Side-chain variants of an antibody Fv against an HTH iclR-type domain

The target is an HTH iclR-type domain-containing protein from Chloroflexota.

Target sequence: MAFWHSKQEERELMDQLIRQNPGIRPAELARLLGVHRATVLRRLPSMEEAGYLYSEDERGGLYPFKRIR

Starting Fv, numbered sequentially along each chain: VH: EVQLVQSGAEVKKPGASVKVSCKASGYTFTSNHAHWVRQAPGQGLEWIGGINPALNLKKYRQKFQGRVTMTADTSTSTVYMELSSLRSEDTAVYYCARLVPTEDEDSDVYIFDVWGQGTLVTVSS VL: DVQVTQSPSSLSASVGDRVTITCRSSQSLLDDEGDNYLSWYLHKPGKAPQLLIYEASTRESGVPDRFSGSGSGTDFTLTISSLQPEDFATYYCMQLLYGPLTFGQGTKVEIK

A model of the two together, with the target as the first chain:
């Protein structure tokens, strides 16, 4: 948990970064956020539960996907 | 070899501003957060705020909102804290510190692992 | 704001003494994944603070094993099993689960 952001603010920031950088890998996303790569990987399932959907290429690059709600 | 080196001591009059610098070396500047903590004479440690240089995202303790500005210069690996409308109670040693995740990759906890040497700011008439 | 309150505010001790400092938080510092967001720092005049313990009980690399931390949720303890001359300092707990980050008021450990 980042003490500067609510959980919803964190989700919005991660979503924004993926949308602005299609193909971003979890390691680079972690670098921008200042967290471990493992932290990013733990967050992705919870983002799906909150309605943020992503596709993944062969190298782990993340791409925005239409929300399914 | 991770180091944070701060600018020198400052003497200011009430109502002035001060800008303290904190130059980072020995790590990828944009991979970690930088925070500012101060200690007034005879008092404890007080968190002022922090900045994520990669994203230029900032958060300030509410009592400083409107008087503090934190900036980062990635070309020089330097963070700045500017405090305006200085009062005598702003006399303190100001520290910058690096906020990083712990070595436990399964934990979301952060620590201040490296601190600058401190910058004394004295506000007097 | 989450308050963290230390006890005692100061103490006098001799080299070799066992020292115990407590920190009580106004809100639980245990998150939903079971991590405690409580750290202990040592601070000497004229020097930068130094991290001792994080996650309530984990020693930072290079910190002597005479320093130990315990507790969970709202009540935490720092113990120095055998005080050394270099341990005379002010000790702070800090919570970082809730913004703003807050420190305890400090515990000054003085030579008797």
């Amino acid at each position: 948990m980042a003490f500067w952001h609510s959980k919803q603010e964190e989700r919005e920031l991660m979503d924004q970064l993926i949308r602005q950088n299609p193909g971003i890998r979890p390691a680079e996303l972690a670098r921008l956020l200042g967290v471990h790569r493992a932290t990013v990987l733990r967050r992705l399932p919870s983002m799906e539960e909150a309605g943020y959907l992503y596709s993944e290429d062969e190298r782990g690059g993340l791409y925005p996907f239409k929300r399914i709600r | 070899e991770v180091q944070l080196v701060q600018s020198g001591a400052e003497v200011k009059k009430p109502g002035a501003s001060v800008k303290v610098s904190c130059k980072a070396s020995g790590y990828t500047f944009t991979s970690n957060h930088a925070h500012w903590v101060r200690q007034a004479p005879g008092q404890g440690l007080e968190w002022i705020g922090g900045i994520n240089p990669a994203l230029n995202l900032k958060k300030y303790r509410q009592k400083f909102q409107g008087r503090v500005t934190m900036t980062a210069d990635t070309s020089t690996s330097t963070v700045y804290m500017e405090l305006s409308s200085l009062r005598s109670e702003d006399t303190a040693v100001y520290y910058c510190a690096r906020l990083v995740p712990t070595e436990d990759e399964d934990s979301d906890v952060y620590i201040f692992d490296v601190w600058g040497q401190g910058t004394l700011v004295t506000v007097s008439s | 704001d989450v308050q963290v309150t230390q006890s005692p505010s100061s103490l006098s001790a001799s080299v070799g003494d066992r020292v115990t400092i407590t920190c009580r938080s106004s809100q639980s510092l245990l998150d939903d994944e079971g991590d405690n967001y409580l750290s202990w720092y040592l601070h000497k005049p004229g020097k930068a603070p130094q991290l001792l313990i994080y996650e309530a009980s984990t020693r930072e690399s290079g910190v002597p094993d005479r320093f130990s931390g315990s507790g969970s949720g709202t009540d935490f303890t720092l113990t120095i099993s055998s005080l050394q001359p270099e341990d005379f300092a002010t000790y702070y707990c800090m919570q970082l689960l809730y913004g703003p980050l807050t420190f305890g008021q400090g515990t000054k450990v003085e030579i008797k």

All structures and outcomes described here are computed rather than measured, and real binding may differ.

The first design swaps heavy asparagine 52 to tyrosine and heavy threonine 102 to tyrosine, which is predicted to weaken association greatly relative to the start. Heavy Asn52 hydrogen-bonds to the backbone of target Leu32, and the heavy Thr102 backbone to target His36. With the tyrosines, the complex cannot be placed reliably, and neither swap can be blamed alone. The start remains the running best.

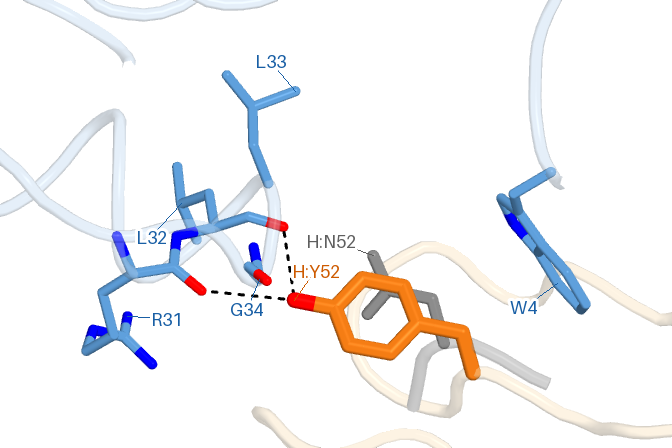
Heavy asparagine 52 to tyrosine near target Leu32 and Leu33, with the old side chain gray, the new orange and the target blue. Here and below, any dashes link polar atoms that lie close in one sampled model; a bond that most other predictions lack is treated as absent in the text.

Swapping heavy alanine 54 to glycine and light tyrosine 37 to glutamate registers essentially no predicted change from the running best. Heavy Gly54 gives up alanine's packing against target Leu32, while light position 37 has no lasting contact either way. New interactions, including a salt bridge from light Glu33 to target Arg42, may compensate.

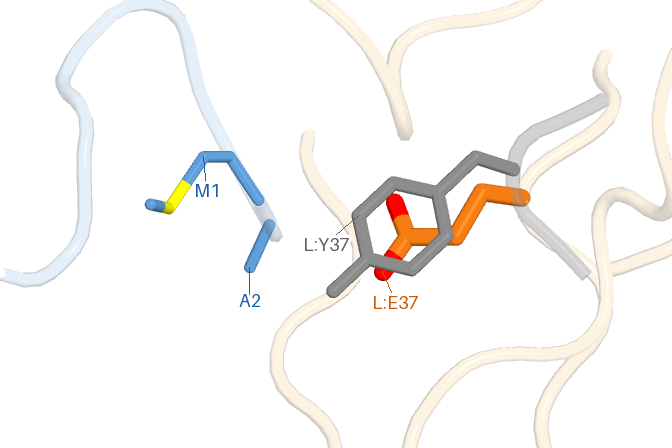
Light tyrosine 37 to glutamate, with target Met1 and Ala2.

For heavy threonine 102 to histidine alone, computed binding is far weaker. No dependable arrangement emerges to show what becomes of the backbone bond to target His36. Together with the tyrosine result, this suggests that the loop cannot accommodate a bulky ring here.

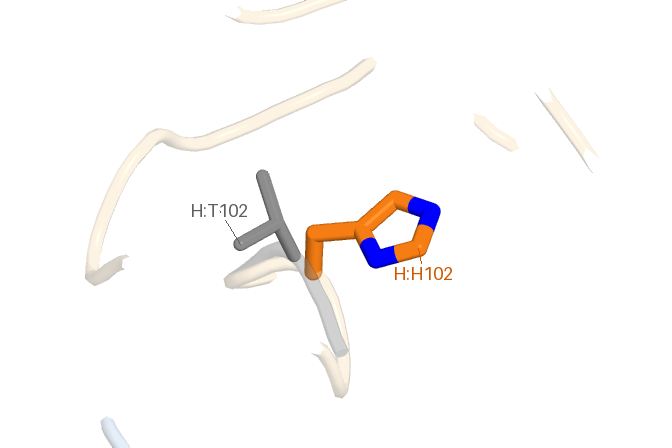
Heavy threonine 102 to histidine, overlaid on the earlier pose.

With heavy glutamate 105 to aspartate and light glutamate 33 to threonine, predicted affinity is neither appreciably gained nor lost. Heavy Asp105 keeps the packing on target His36 and its own backbone's bond to target Arg42, and also meets target Ala38. The light swap removes only marginal contact with target Arg42 and Arg43.

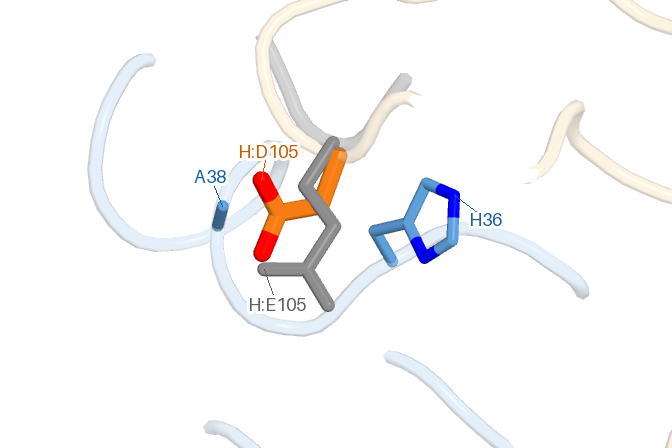
Heavy glutamate 105 to aspartate, with target His36 and Ala38.

Relative to the running best, heavy aspartate 108 to serine leaves the modelled association about the same. Salt bridges to target Arg42 and Arg43 become hydrogen bonds, and light Glu33 replaces heavy Asp106 in pairing with that Arg42. A small polar group appears sufficient without the charge.

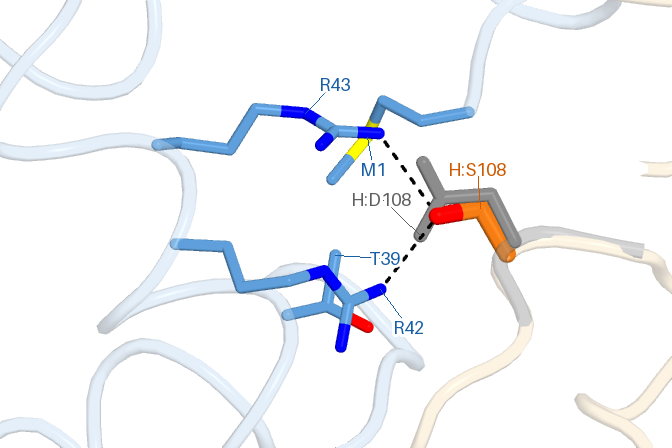
Heavy aspartate 108 to serine, with target Thr39, Arg42 and Arg43.

The design carrying heavy threonine 102 to serine is predicted to be level with the running best. The backbone bond to target His36 survives, although heavy Asp106 loses its salt bridge to target Arg42. Serine's acceptance supports the inference that size matters here.

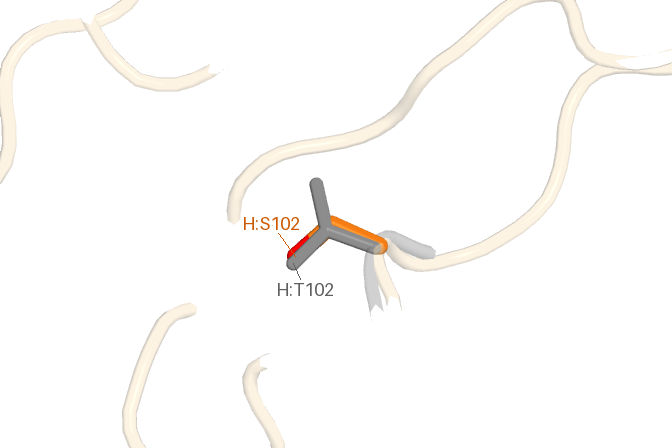
Heavy threonine 102 to serine.

For heavy glycine 50 to tyrosine with heavy isoleucine 51 to phenylalanine, the computation gives weaker binding. Neither original residue steadily touches the target, and the variant's placement is uncertain, so contacts do not explain the loss.

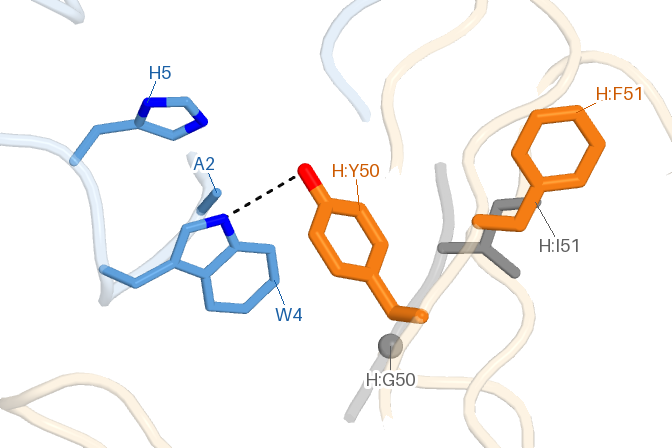
Heavy glycine 50 to tyrosine and isoleucine 51 to phenylalanine, with target Ala2, Trp4 and His5.

As a result of heavy tyrosine 110 to histidine, predicted affinity is gained, and this design becomes the running best. Tyrosine only grazes target Met1, Gly34 and Val35, whereas histidine rests against Met1 and hydrogen-bonds to the Gly34 backbone. Heavy His33 also meets target Met1, and light Leu97 bonds backbone to backbone with target Phe3, though the salt bridge from heavy Asp106 to target Arg42 disappears. The smaller ring may let the target's N-terminus settle closer.

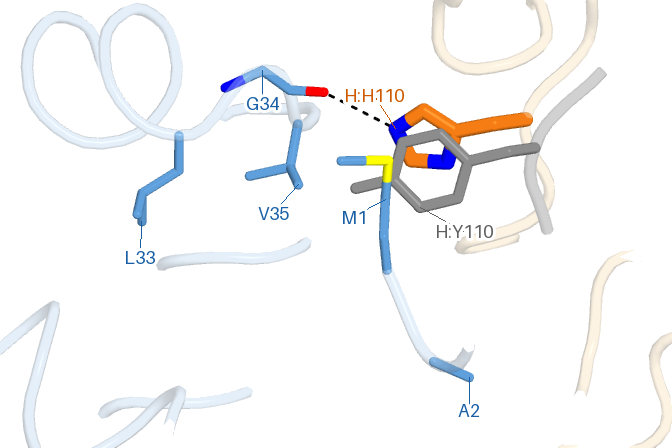
Heavy tyrosine 110 to histidine, with target Met1, Gly34 and Val35.

Relative to this running best, heavy proline 101 to isoleucine is expected to weaken association greatly. Proline lies against target Val35 and His36, while the isoleucine variant has no reliable bound arrangement. Hydrophobic character alone seems insufficient.

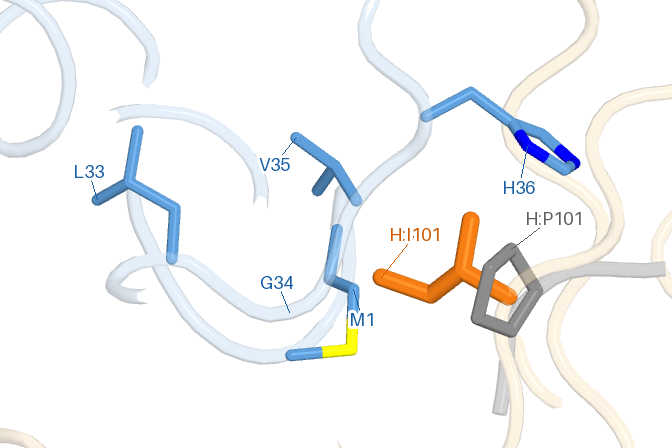
Heavy proline 101 to isoleucine, overlaid on the earlier pose, with target Val35 and His36.

Heavy proline 101 to serine marks a large predicted regression from the running best. Proline's fit against target Val35 and His36 again gives way to an unresolved complex. Since a small residue also fares badly, the ring's shape or its restraint on the loop backbone probably matters.

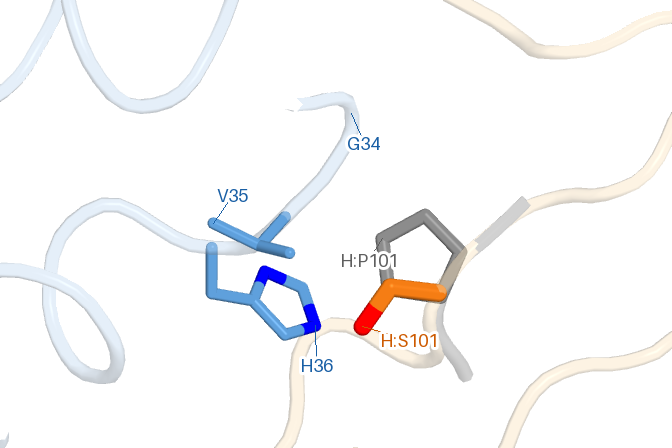
Heavy proline 101 to serine, overlaid on the earlier pose, with target Gly34, Val35 and His36.

For heavy lysine 59 to alanine, computed binding is weaker. Alanine still touches target Trp4 but cannot supply lysine's hydrogen bond to that residue's backbone. Heavy His33, Leu99 and His110 all lose their packing on target Met1, suggesting that the lysine helps position the whole N-terminal segment.

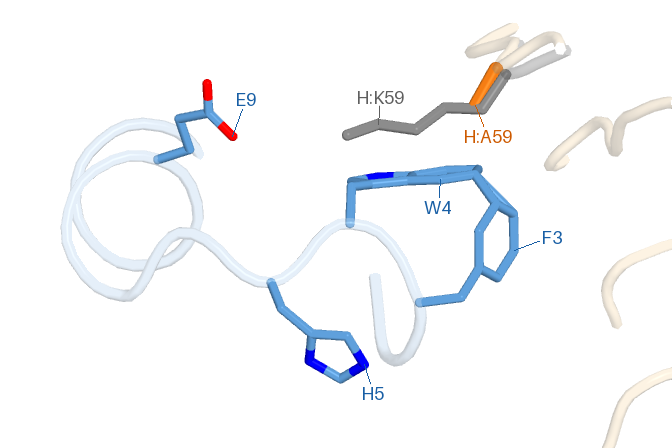
Heavy lysine 59 to alanine, with target Phe3, Trp4 and His5.

With heavy proline 101 to histidine and light leucine 97 to tryptophan, much predicted affinity is lost. The original residues contact target Val35 and His36, and the target Phe3 backbone, respectively, but the variant cannot be positioned with confidence. Losing the proline could suffice, so tryptophan's own effect is unknown.

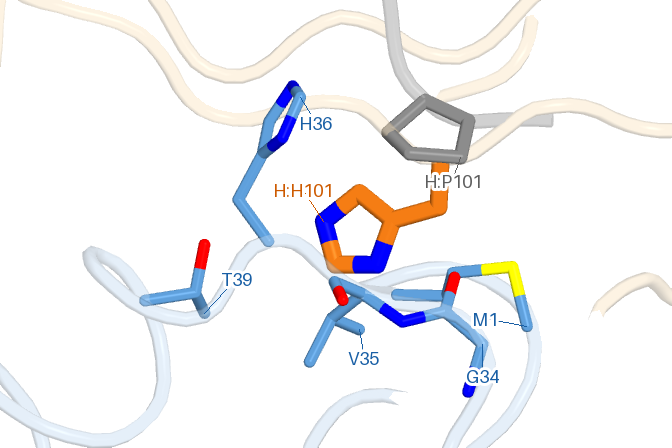
Heavy proline 101 to histidine, overlaid on the earlier pose, with target Val35, His36 and Thr39.

Relative to the running best, heavy histidine 33 to isoleucine hardly alters the predicted association. Histidine contacts target Met1 and Trp4 and bonds to the target Leu33 backbone, while isoleucine merely brushes target Leu33 and Gly34. New packing and a backbone bond between light Leu96 and target Phe3 may offset this, as may the restored salt bridge from heavy Asp106 to target Arg42.

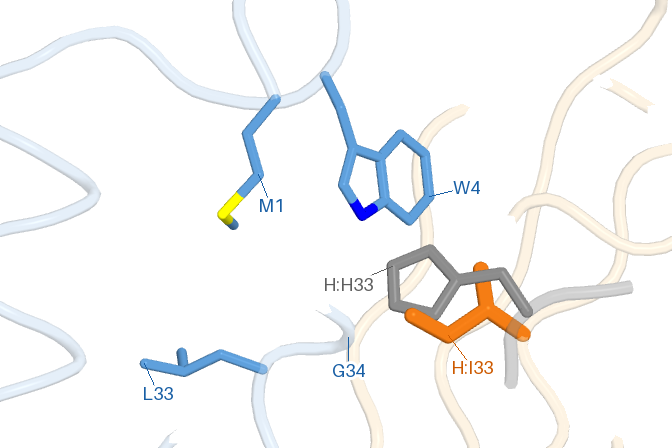
Heavy histidine 33 to isoleucine, with target Met1, Trp4 and Leu33.

Heavy aspartate 108 to histidine is a predicted step back from the running best. Aspartate hydrogen-bonds to target Thr39 and pairs with target Arg42 and Arg43, whereas histidine only leans on Thr39. Serine kept polar bonds to those arginines and was tolerated, so the cost probably reflects lost bonding or added bulk more than charge.

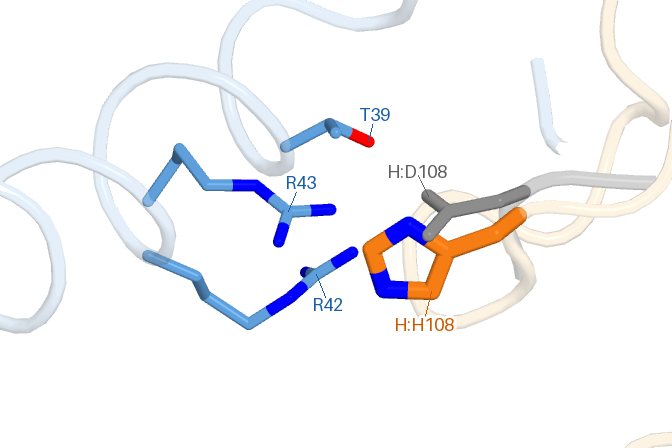
Heavy aspartate 108 to histidine, with target Thr39, Arg42 and Arg43.

As a result of heavy aspartate 104 to asparagine and heavy glutamate 105 to isoleucine, predicted affinity rises, and both swaps join the running best. Their contacts are unchanged and do not explain the gain: heavy Asn104 skims target His36, and heavy Ile105 packs there while its backbone bonds to target Arg42. Elsewhere, heavy Asp108 trades its bonds with target Thr39 and Arg42 for one to the target Met1 backbone, nearing the like-charged target Glu10, and heavy His33 loses its bond to target Leu33. A less acidic loop may help, but neither swap can be credited separately.

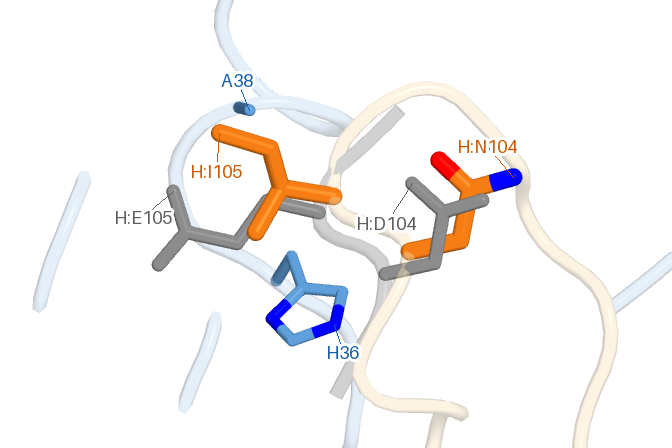
Heavy aspartate 104 to asparagine and glutamate 105 to isoleucine, with target His36 and Ala38.

For heavy leucine 57 to glutamate, computed binding is tighter, and the swap is kept. Leucine rests on target Leu13, whereas glutamate hydrogen-bonds to target Trp4 and His5 and lies against the tryptophan. Its carboxylate plausibly secures the N-terminal segment, outweighing the lost contact between heavy Leu55 and target Leu17.

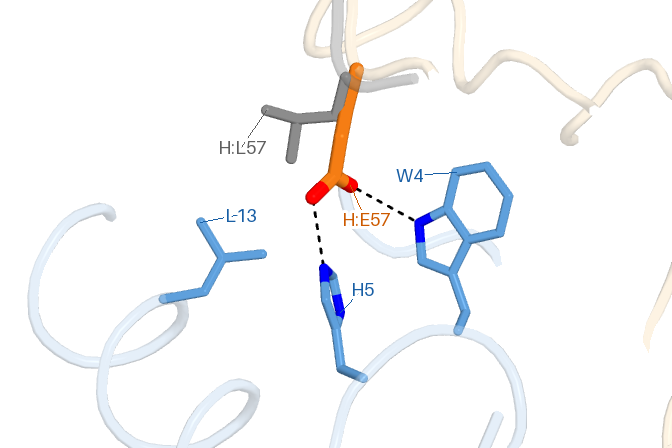
Heavy leucine 57 to glutamate, with target Trp4, His5 and Leu13.

The best design overall carries heavy Glu57, Asn104, Ile105 and His110. Its interface is confidently modelled, and its predicted binding is far better than that of the start.

Final sequence: VH: EVQLVQSGAEVKKPGASVKVSCKASGYTFTSNHAHWVRQAPGQGLEWIGGINPALNEKKYRQKFQGRVTMTADTSTSTVYMELSSLRSEDTAVYYCARLVPTENIDSDVHIFDVWGQGTLVTVSS VL: DVQVTQSPSSLSASVGDRVTITCRSSQSLLDDEGDNYLSWYLHKPGKAPQLLIYEASTRESGVPDRFSGSGSGTDFTLTISSLQPEDFATYYCMQLLYGPLTFGQGTKVEIK

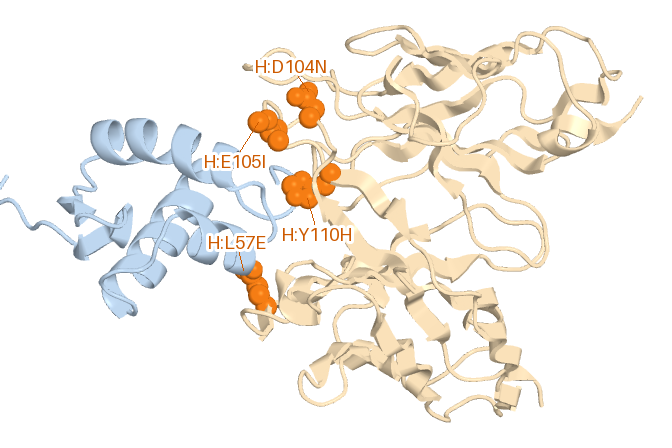
The final complex, with the target pale blue, the binder pale orange and side chains differing from the start as orange spheres.

The predictions favor a binder that holds both the target's N-terminus and its stretch from Arg31 to His36. At the N-terminus, they prefer side chains that combine packing with hydrogen bonding: heavy Glu57 and Lys59 at target Trp4, and heavy His110 between target Met1 and Gly34. Along the second stretch, heavy Thr30 and Asn52 supply hydrogen bonds, heavy Leu55 covers target Leu32, and target His36 is best met by proline at heavy 101 followed by threonine or serine. Uncharged heavy Asn104 and Ile105 are favored as a pair, and heavy 108 suits a small polar residue. The predictions argue against replacing heavy Pro101, trimming heavy Lys59 to alanine, placing bulky rings at heavy 102 or 108, and making heavy 50 and 51 aromatic together.